# Side-chain changes in a minibinder against a bacterial MarR family protein

The target, a MarR family protein: MTRWSFLTTHARVLLIIAGEPDIRLRDIATALGITERRAHAVVADLVDNDYVNRQRVGRRNRYEIQSQRQINDDVIALNIGDLLDLLVRTSAKSGNIDGD

The starting minibinder, 93 residues long: SLFDAEIDEHNPYYRILDKEDRKLYNETSIAILRTVIAIAKGDLKNAKRYFKSLKKSRKAVRKRMKNKKVRKAALKELDNFIEVFEEEIAELQ

The two are predicted to dock like this:
């Protein structure tokens, strides 16, 4: 069920959200092989750091990636959109993030 | 950082790795991210340097990871990164 990745859980959640902006927390948890509570914590981190906006639409959340948000740390210094663009290409080849 | 592998307690495969394999995992993850950053910035010199480190890490994964399923998945992911990075670096030249 859980696939191997050299990408962190936060990066993988961003990739999942980029491909399915109205995904449920339960489905994020299933895709990563983690608990729903853990998936909620990861999403909350992304929202709290302004990488993702979360809106309630009916009974589901809808997410918007803040592509212009800069990632500013010692290892990563680019905006989130540029990071995702390159990672999506590698994920499409590896199957780390797919719709099955 | 939320996006480096230094502390990824949410990854169940990371938890079963021994100390040497965790060090290799962390170095490999960092090499991937640094190569991505250098490519995105058009920094050819650093992109080539970090990409070389990534290819060394692939050799170490192939040689030292004993779990067949983990090794196969790791090598598949690395081959995909390497293929993309070769193309991107060639376009910077």
């Amino acid at each position: 069920m859980t696939r191997w990745s050299f990408l962190t859980t936060h990066a993988r959640v961003l990739l999942i959200i980029a491909g399915e902006p109205d995904i449920r927390l339960r489905d994020i948890a299933t895709a990563l092989g983690i608990t729903e509570r853990r998936a909620h914590a990861v999403v909350a981190d992304l929202v709290d750091n302004d990488y993702v906006n979360r809106q309630r639409v009916g009974r589901r959340n809808r997410y918007e990636i803040q592509s212009q948000r800069q990632i500013n740390d010692d290892v990563i210094a680019l905006n989130i959109g540029d990071l995702l663009d390159l990672l999506v290409r590698t994920s499409a080849k590896s199957g780390n993030i797919d719709g099955d | 950082s939320l996006f480096d592998a230094e502390i990824d307690e949410h990854n169940p495969y990371y938890r079963i790795l021994d100390k040497e394999d965790r060090k290799l995992y962390n170095e490999t993850s960092i090499a991937i991210l640094r190569t991505v950053i250098a490519i995105a910035k058009g920094d050819l010199k650093n992109a080539k340097r970090y990409f070389k480190s990534l290819k060394k890490s692939r050799k170490a994964v192939r040689k030292r990871m004993k779990n067949k399923k983990v090794r196969k998945a790791a090598l598949k992911e690395l081959d995909n990164f390497i293929e993309v990075f070769e193309e991107e670096i060639a376009e910077l030249q």

All structures and outcomes here are computed predictions, and none comes from a binding experiment.

## The site

The target offers an N-terminal loop with large hydrophobic side chains, W4, F6 and L7, and a backbone available for hydrogen bonding. Helices 1 and 3 of the binder gather around this loop. They also reach a nonpolar patch around target L78 and L86, with target R89 and K93 providing positive charge nearby. The binder's own N-terminal loop lies against target H10 and Y51.

Each variant is compared with the template, the best design so far, from which it is made. Changes always refer to binder residues.

## L33Y

With L33Y, the design scores far above the starting template. Leucine at this helix 1 position touches target I76. Tyrosine keeps that contact, reaches target L7 and T8, and forms hydrogen bonds with T8, including its backbone. A ring tipped with a hydroxyl probably suits this mixture of nonpolar and polar groups, outweighing binder F3's lost contacts with target L46 and I80. Y33 is carried forward.

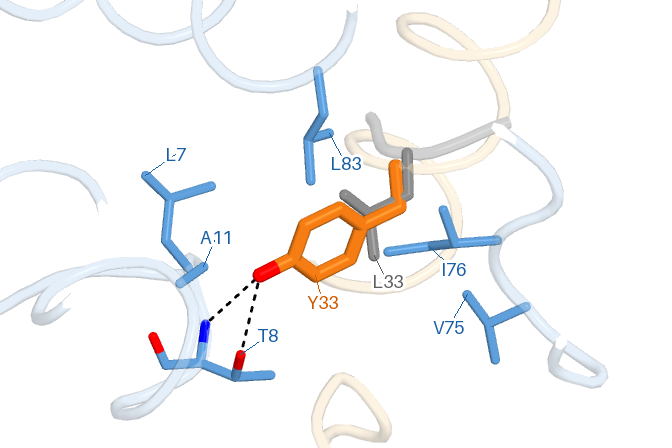
L33Y, with the old side chain gray, the new one orange, and target residues including L7, T8 and I76 blue. These views use one predicted model apiece and draw its polar contacts as dashes; the discussion ignores those that don't recur across predictions.

## D4G and F81Y

Together, D4G and F81Y are predicted to be harmful, and the template stands. In helix 3, F81 rests against target L7 and T90, whereas tyrosine retains only T90. Loop position 4 just grazes target T8 before and after. The added hydroxyl may fit poorly beside leucine, or glycine may loosen the loop; the pair cannot separate these effects.

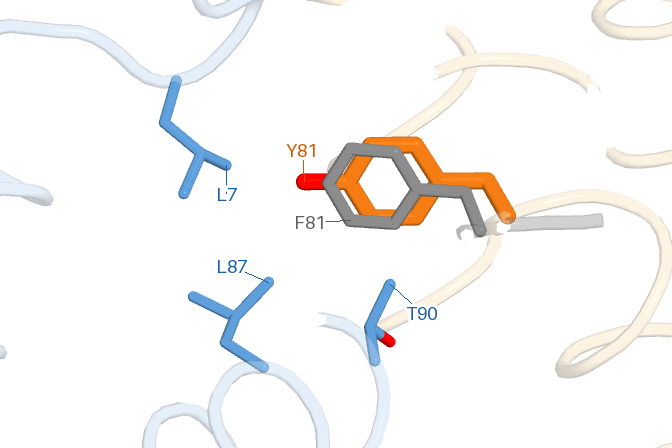
F81Y beside target L7, L87 and T90.

## V36A and A40V

V36A and A40V, which shift bulk one turn along helix 1, improve the modelled interface. Position 36 gives up its close contact with target L86. Position 40, previously against target L78 alone, now also meets D82, L83 and L86. Valine seems better placed here to cover the leucine-rich patch. Both changes enter the template.

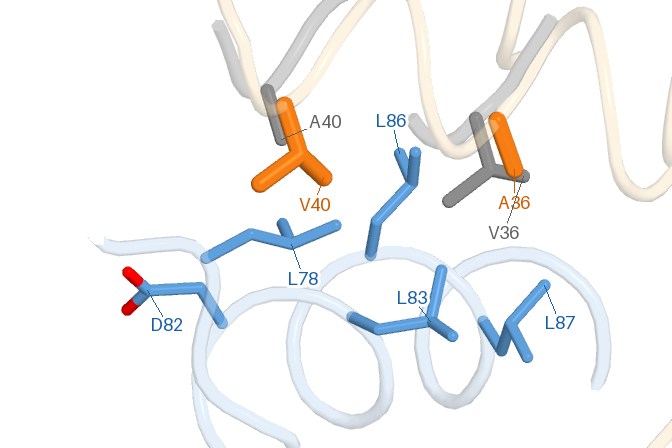
V36A and A40V with target L78, D82, L83, L86 and L87.

## F3I and D4P

The variant carrying F3I and D4P scores about level with the template and is not adopted. In the binder's N-terminal loop, F3 contacts target A11, while isoleucine only brushes target T8 and Y51. Proline, like the aspartate it replaces, hardly reaches target T8. This suggests that the ring at position 3 is dispensable, at least next to proline.

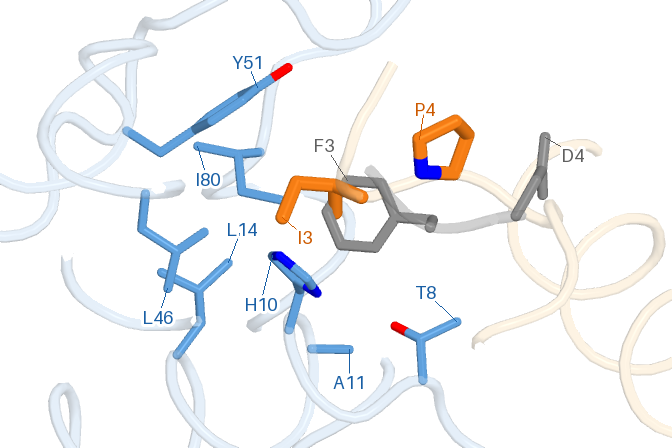
F3I and D4P near target T8, A11 and Y51.

## N80I

N80I is predicted to be harmless but brings no gain, so asparagine stays. The helix 3 asparagine touches target S94, and isoleucine adds T90 and K93. Meanwhile, binder K41 loses contact with target L78, and binder E77 loses its hydrogen bond to target W4. These gains and losses may cancel.

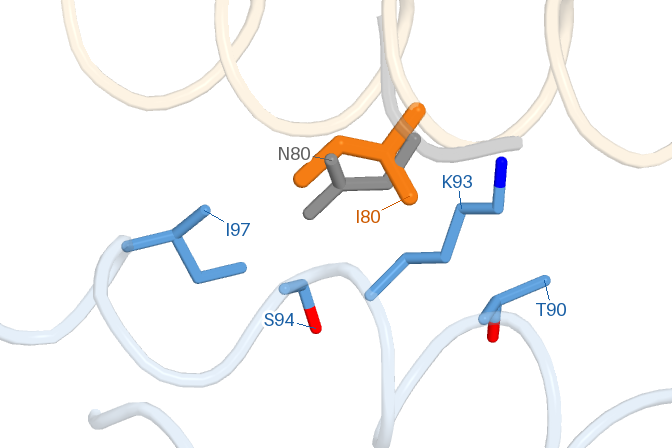
N80I alongside target T90, K93 and S94.

## N80E and E87T

Combining N80E with E87T gives a variant that scores below the template and is dropped. Glutamate at 80 preserves the contact with target S94. Farther along helix 3, threonine loses the salt bridges that E87 makes with target R89 and K93, and binder E83 also loses its bridge to K93. Reduced charge pairing is a plausible cause, though neither change is tested alone.

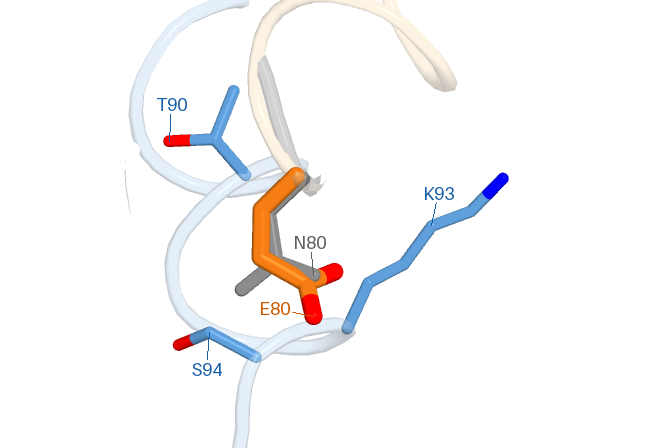
N80E with target T90, K93 and S94.

## L17I and Y33R

With L17I and Y33R, the modelled interface deteriorates, and neither is kept. Loop residue L17 leans on target W4, but isoleucine finds no lasting partner. Arginine at 33 forms a salt bridge with target D73, abandoning tyrosine's contacts with target L7, T8 and A11 and its hydrogen bonds. The new charge pair apparently cannot repay the combined losses.

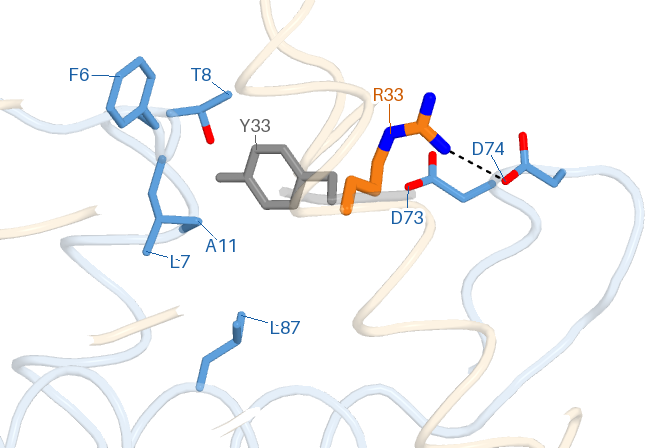
Y33R among target L7, T8, A11 and D73.

## A36V

Restoring valine through A36V scores below the template, so alanine remains. Alanine only skims target L83, L86 and L87. Valine regains close contact with L86, but binder E77 parts from target W4, and binder N80 from target S94. This single change shows that the model prefers alanine when V40 is present, perhaps because both valines together crowd the patch and shift the binder.

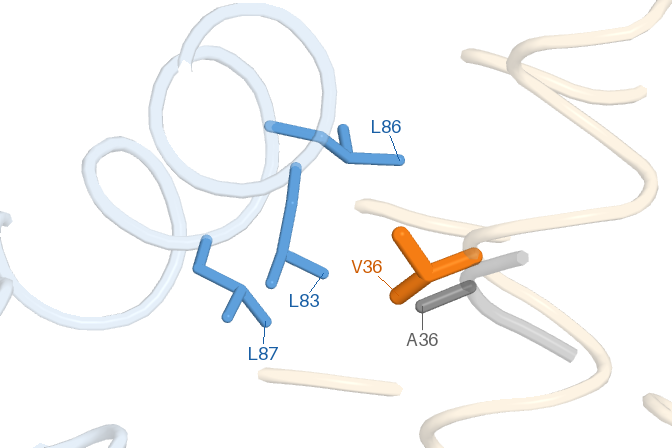
A36V facing target L83, L86 and L87.

## L2D and I7D

L2D and I7D make the modelled interface deteriorate, leaving the template unchanged. In the binder's N-terminal loop, L2 lies against target H10 and Y51, while aspartate only grazes H10. Position 7 has no lasting target contact either way. A short, charged side chain is probably a poor substitute for leucine against these rings, though I7D may also contribute.

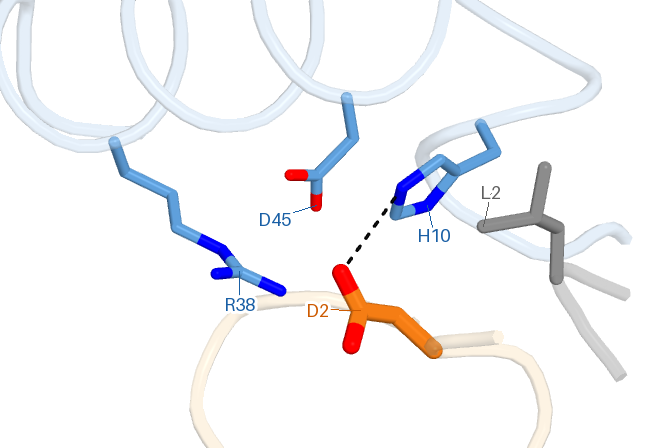
L2D near target H10, R38 and D45, with the old binder superimposed on the new pose.

## E77A and E88D

E77A with E88D is predicted to be very harmful, and the template keeps both helix 3 glutamates. E77 hydrogen-bonds to target W4, S5 and the backbone of F6, which alanine's methyl group cannot do. The shorter aspartate at 88 preserves the salt bridge with target R89 but no longer lies against L86. Loss of the E77 network is the likelier main cause, although the changes are not separated.

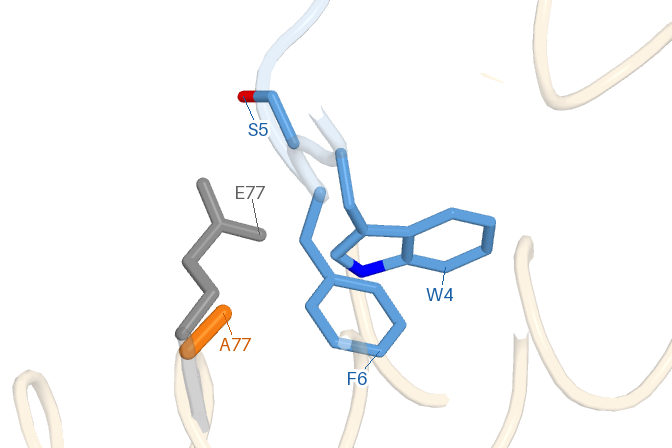
E77A beside target W4, S5 and F6.

## N80S and F85H

With N80S and F85H, the design scores below the template and is set aside. Serine keeps the contact with target S94 and adds hydrogen bonds to the backbone of target T90 and S94. Also in helix 3, histidine scarcely reaches target L86, which phenylalanine covers, and binder E77 loses its hydrogen bond to target W4. A smaller, more polar ring may suit the leucine patch poorly.

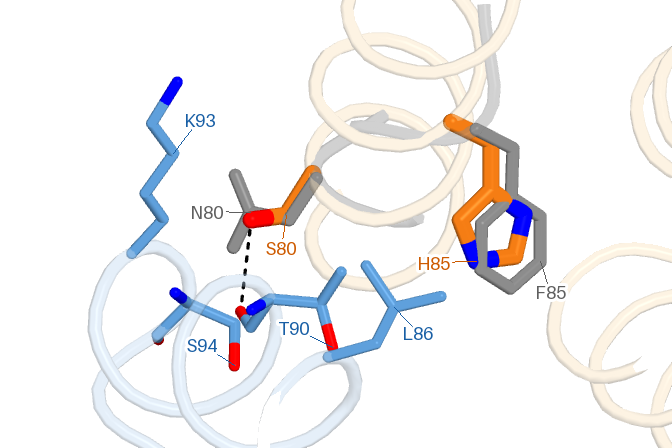
N80S and F85H with target L86, T90, K93 and S94.

## A90K and E91K

A90K and E91K are predicted to be helpful, and both join the template. These helix 3 positions previously have no persistent target partner. K90 still has none, and K91 sits near the like-charged target R89. The contacts do not explain the gain.

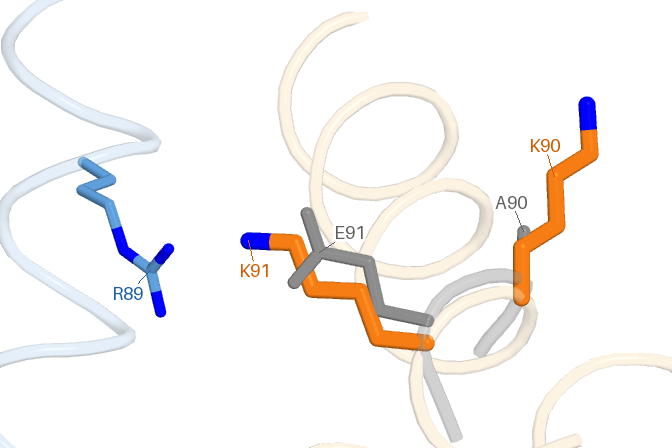
A90K and E91K shown with target R89.

## Y13K and N80L

The Y13K and N80L variant scores below the template and is discarded. Loop residue Y13 meets target T2 and W4, whereas lysine meets R3 and W4. Leucine at 80 keeps target S94 but loses K93, which asparagine touches in this template. Losing an aromatic neighbor for target W4 may matter, but the changes are not separated.

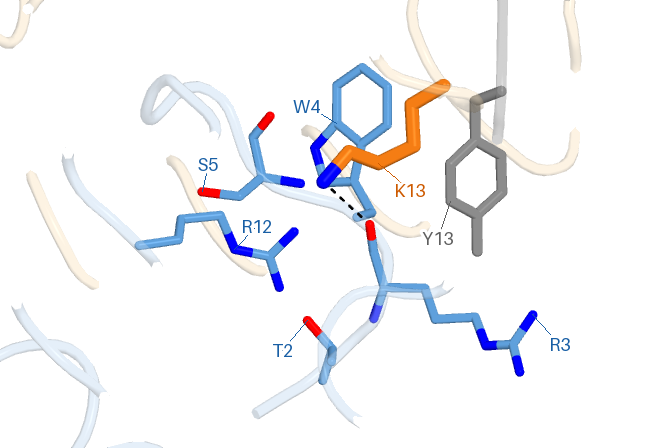
Y13K beside target T2, R3 and W4.

## L2I and E83K

L2I with E83K is predicted to be roughly neutral, so the template stands. Isoleucine preserves leucine's contacts with target H10 and Y51 and its backbone hydrogen bond to T8. Lysine at 83 gives up the helix 3 salt bridge to target K93. New contacts from binder D8 and H10 to target T8, T9 and V42 may compensate.

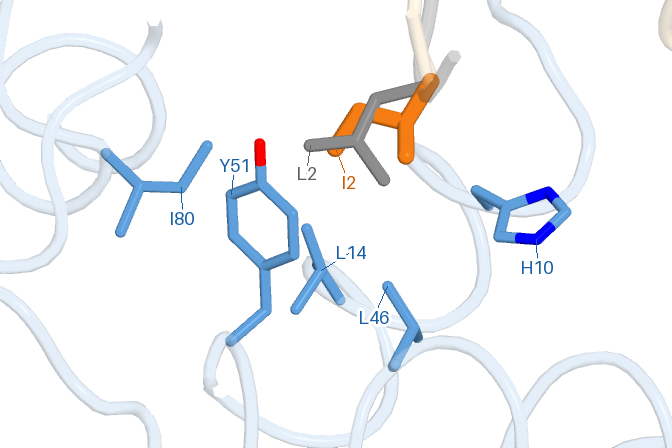
L2I with target H10, L46 and Y51.

## I32M and E83W

After I32M and E83W, the modelled interface deteriorates, and neither is retained. In helix 1, methionine trades isoleucine's contact with target F6 for L7. Tryptophan loses target K93, and binder E77 parts from target W4. Since the previous variant tolerates losing the K93 salt bridge, disturbance around the target's loop seems the likelier cause.

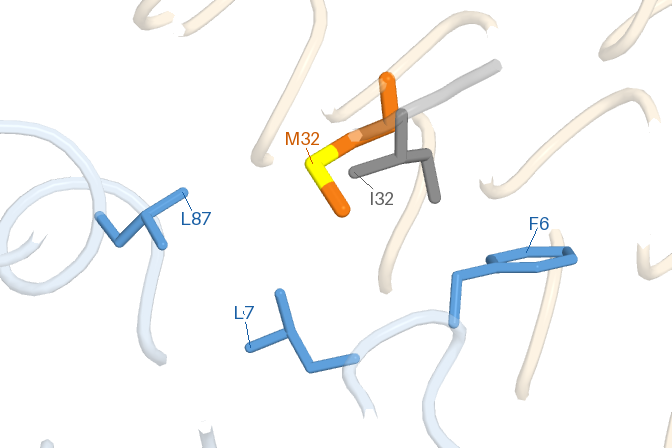
I32M among target F6, L7 and L87.

## L2T and Y25M

L2T and Y25M together are predicted to be harmful and are not adopted. Threonine keeps target H10 and the backbone hydrogen bond to T8 but loses Y51. In helix 1, methionine still touches target W4 and F6 but lacks tyrosine's hydrogen bond to the S5 backbone. Either loss could account for the result.

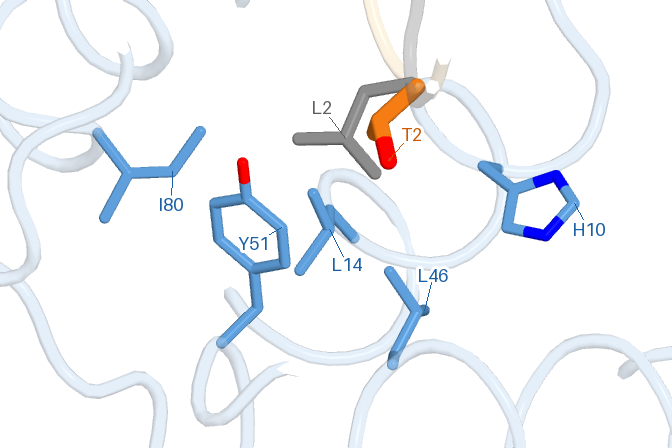
L2T near target H10, L46 and Y51.

## The final design

The best design carries L33Y, V36A, A40V, A90K and E91K. It scores far above the start, and its interface is predicted with confidence.

Its sequence: SLFDAEIDEHNPYYRILDKEDRKLYNETSIAIYRTAIAIVKGDLKNAKRYFKSLKKSRKAVRKRMKNKKVRKAALKELDNFIEVFEEEIKKLQ

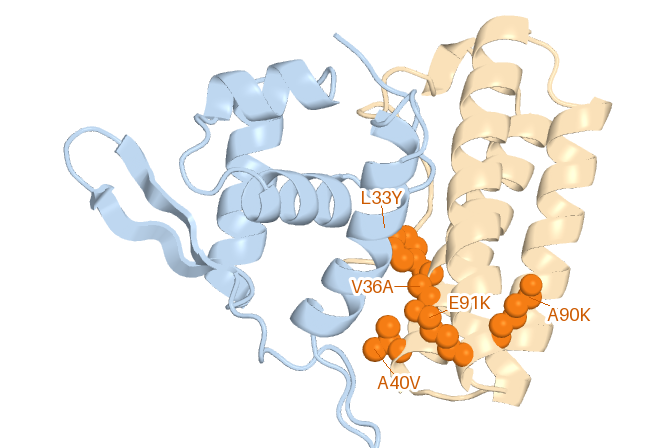
The final complex, with the target pale blue, the binder pale orange, and side chains that differ from the start as orange spheres.

## What this target wants from a binder

The predictions favor a binder that surrounds target W4, F6 and L7 with nonpolar surface while hydrogen-bonding to the same loop. Binder Y13, L17, I32 and F81 supply surface, and Y25, Y33 and E77 supply hydrogen bonds, with the clearest evidence for tyrosine at 33. At the leucine patch, they favor a small alanine at 36 beside valine at 40, and phenylalanine at 85. Leucine or isoleucine suits position 2, and helix 3 glutamates complement target R89 and K93, although E83 appears replaceable. Lysines at 90 and 91 are favored as a pair, for no clear reason.

The predictions disfavor valine at both 36 and 40. Less certainly, because the evidence comes from paired changes, they also disfavor polar replacements at nonpolar contacts and side chains that give up the hydrogen bonds to the target's N-terminal loop.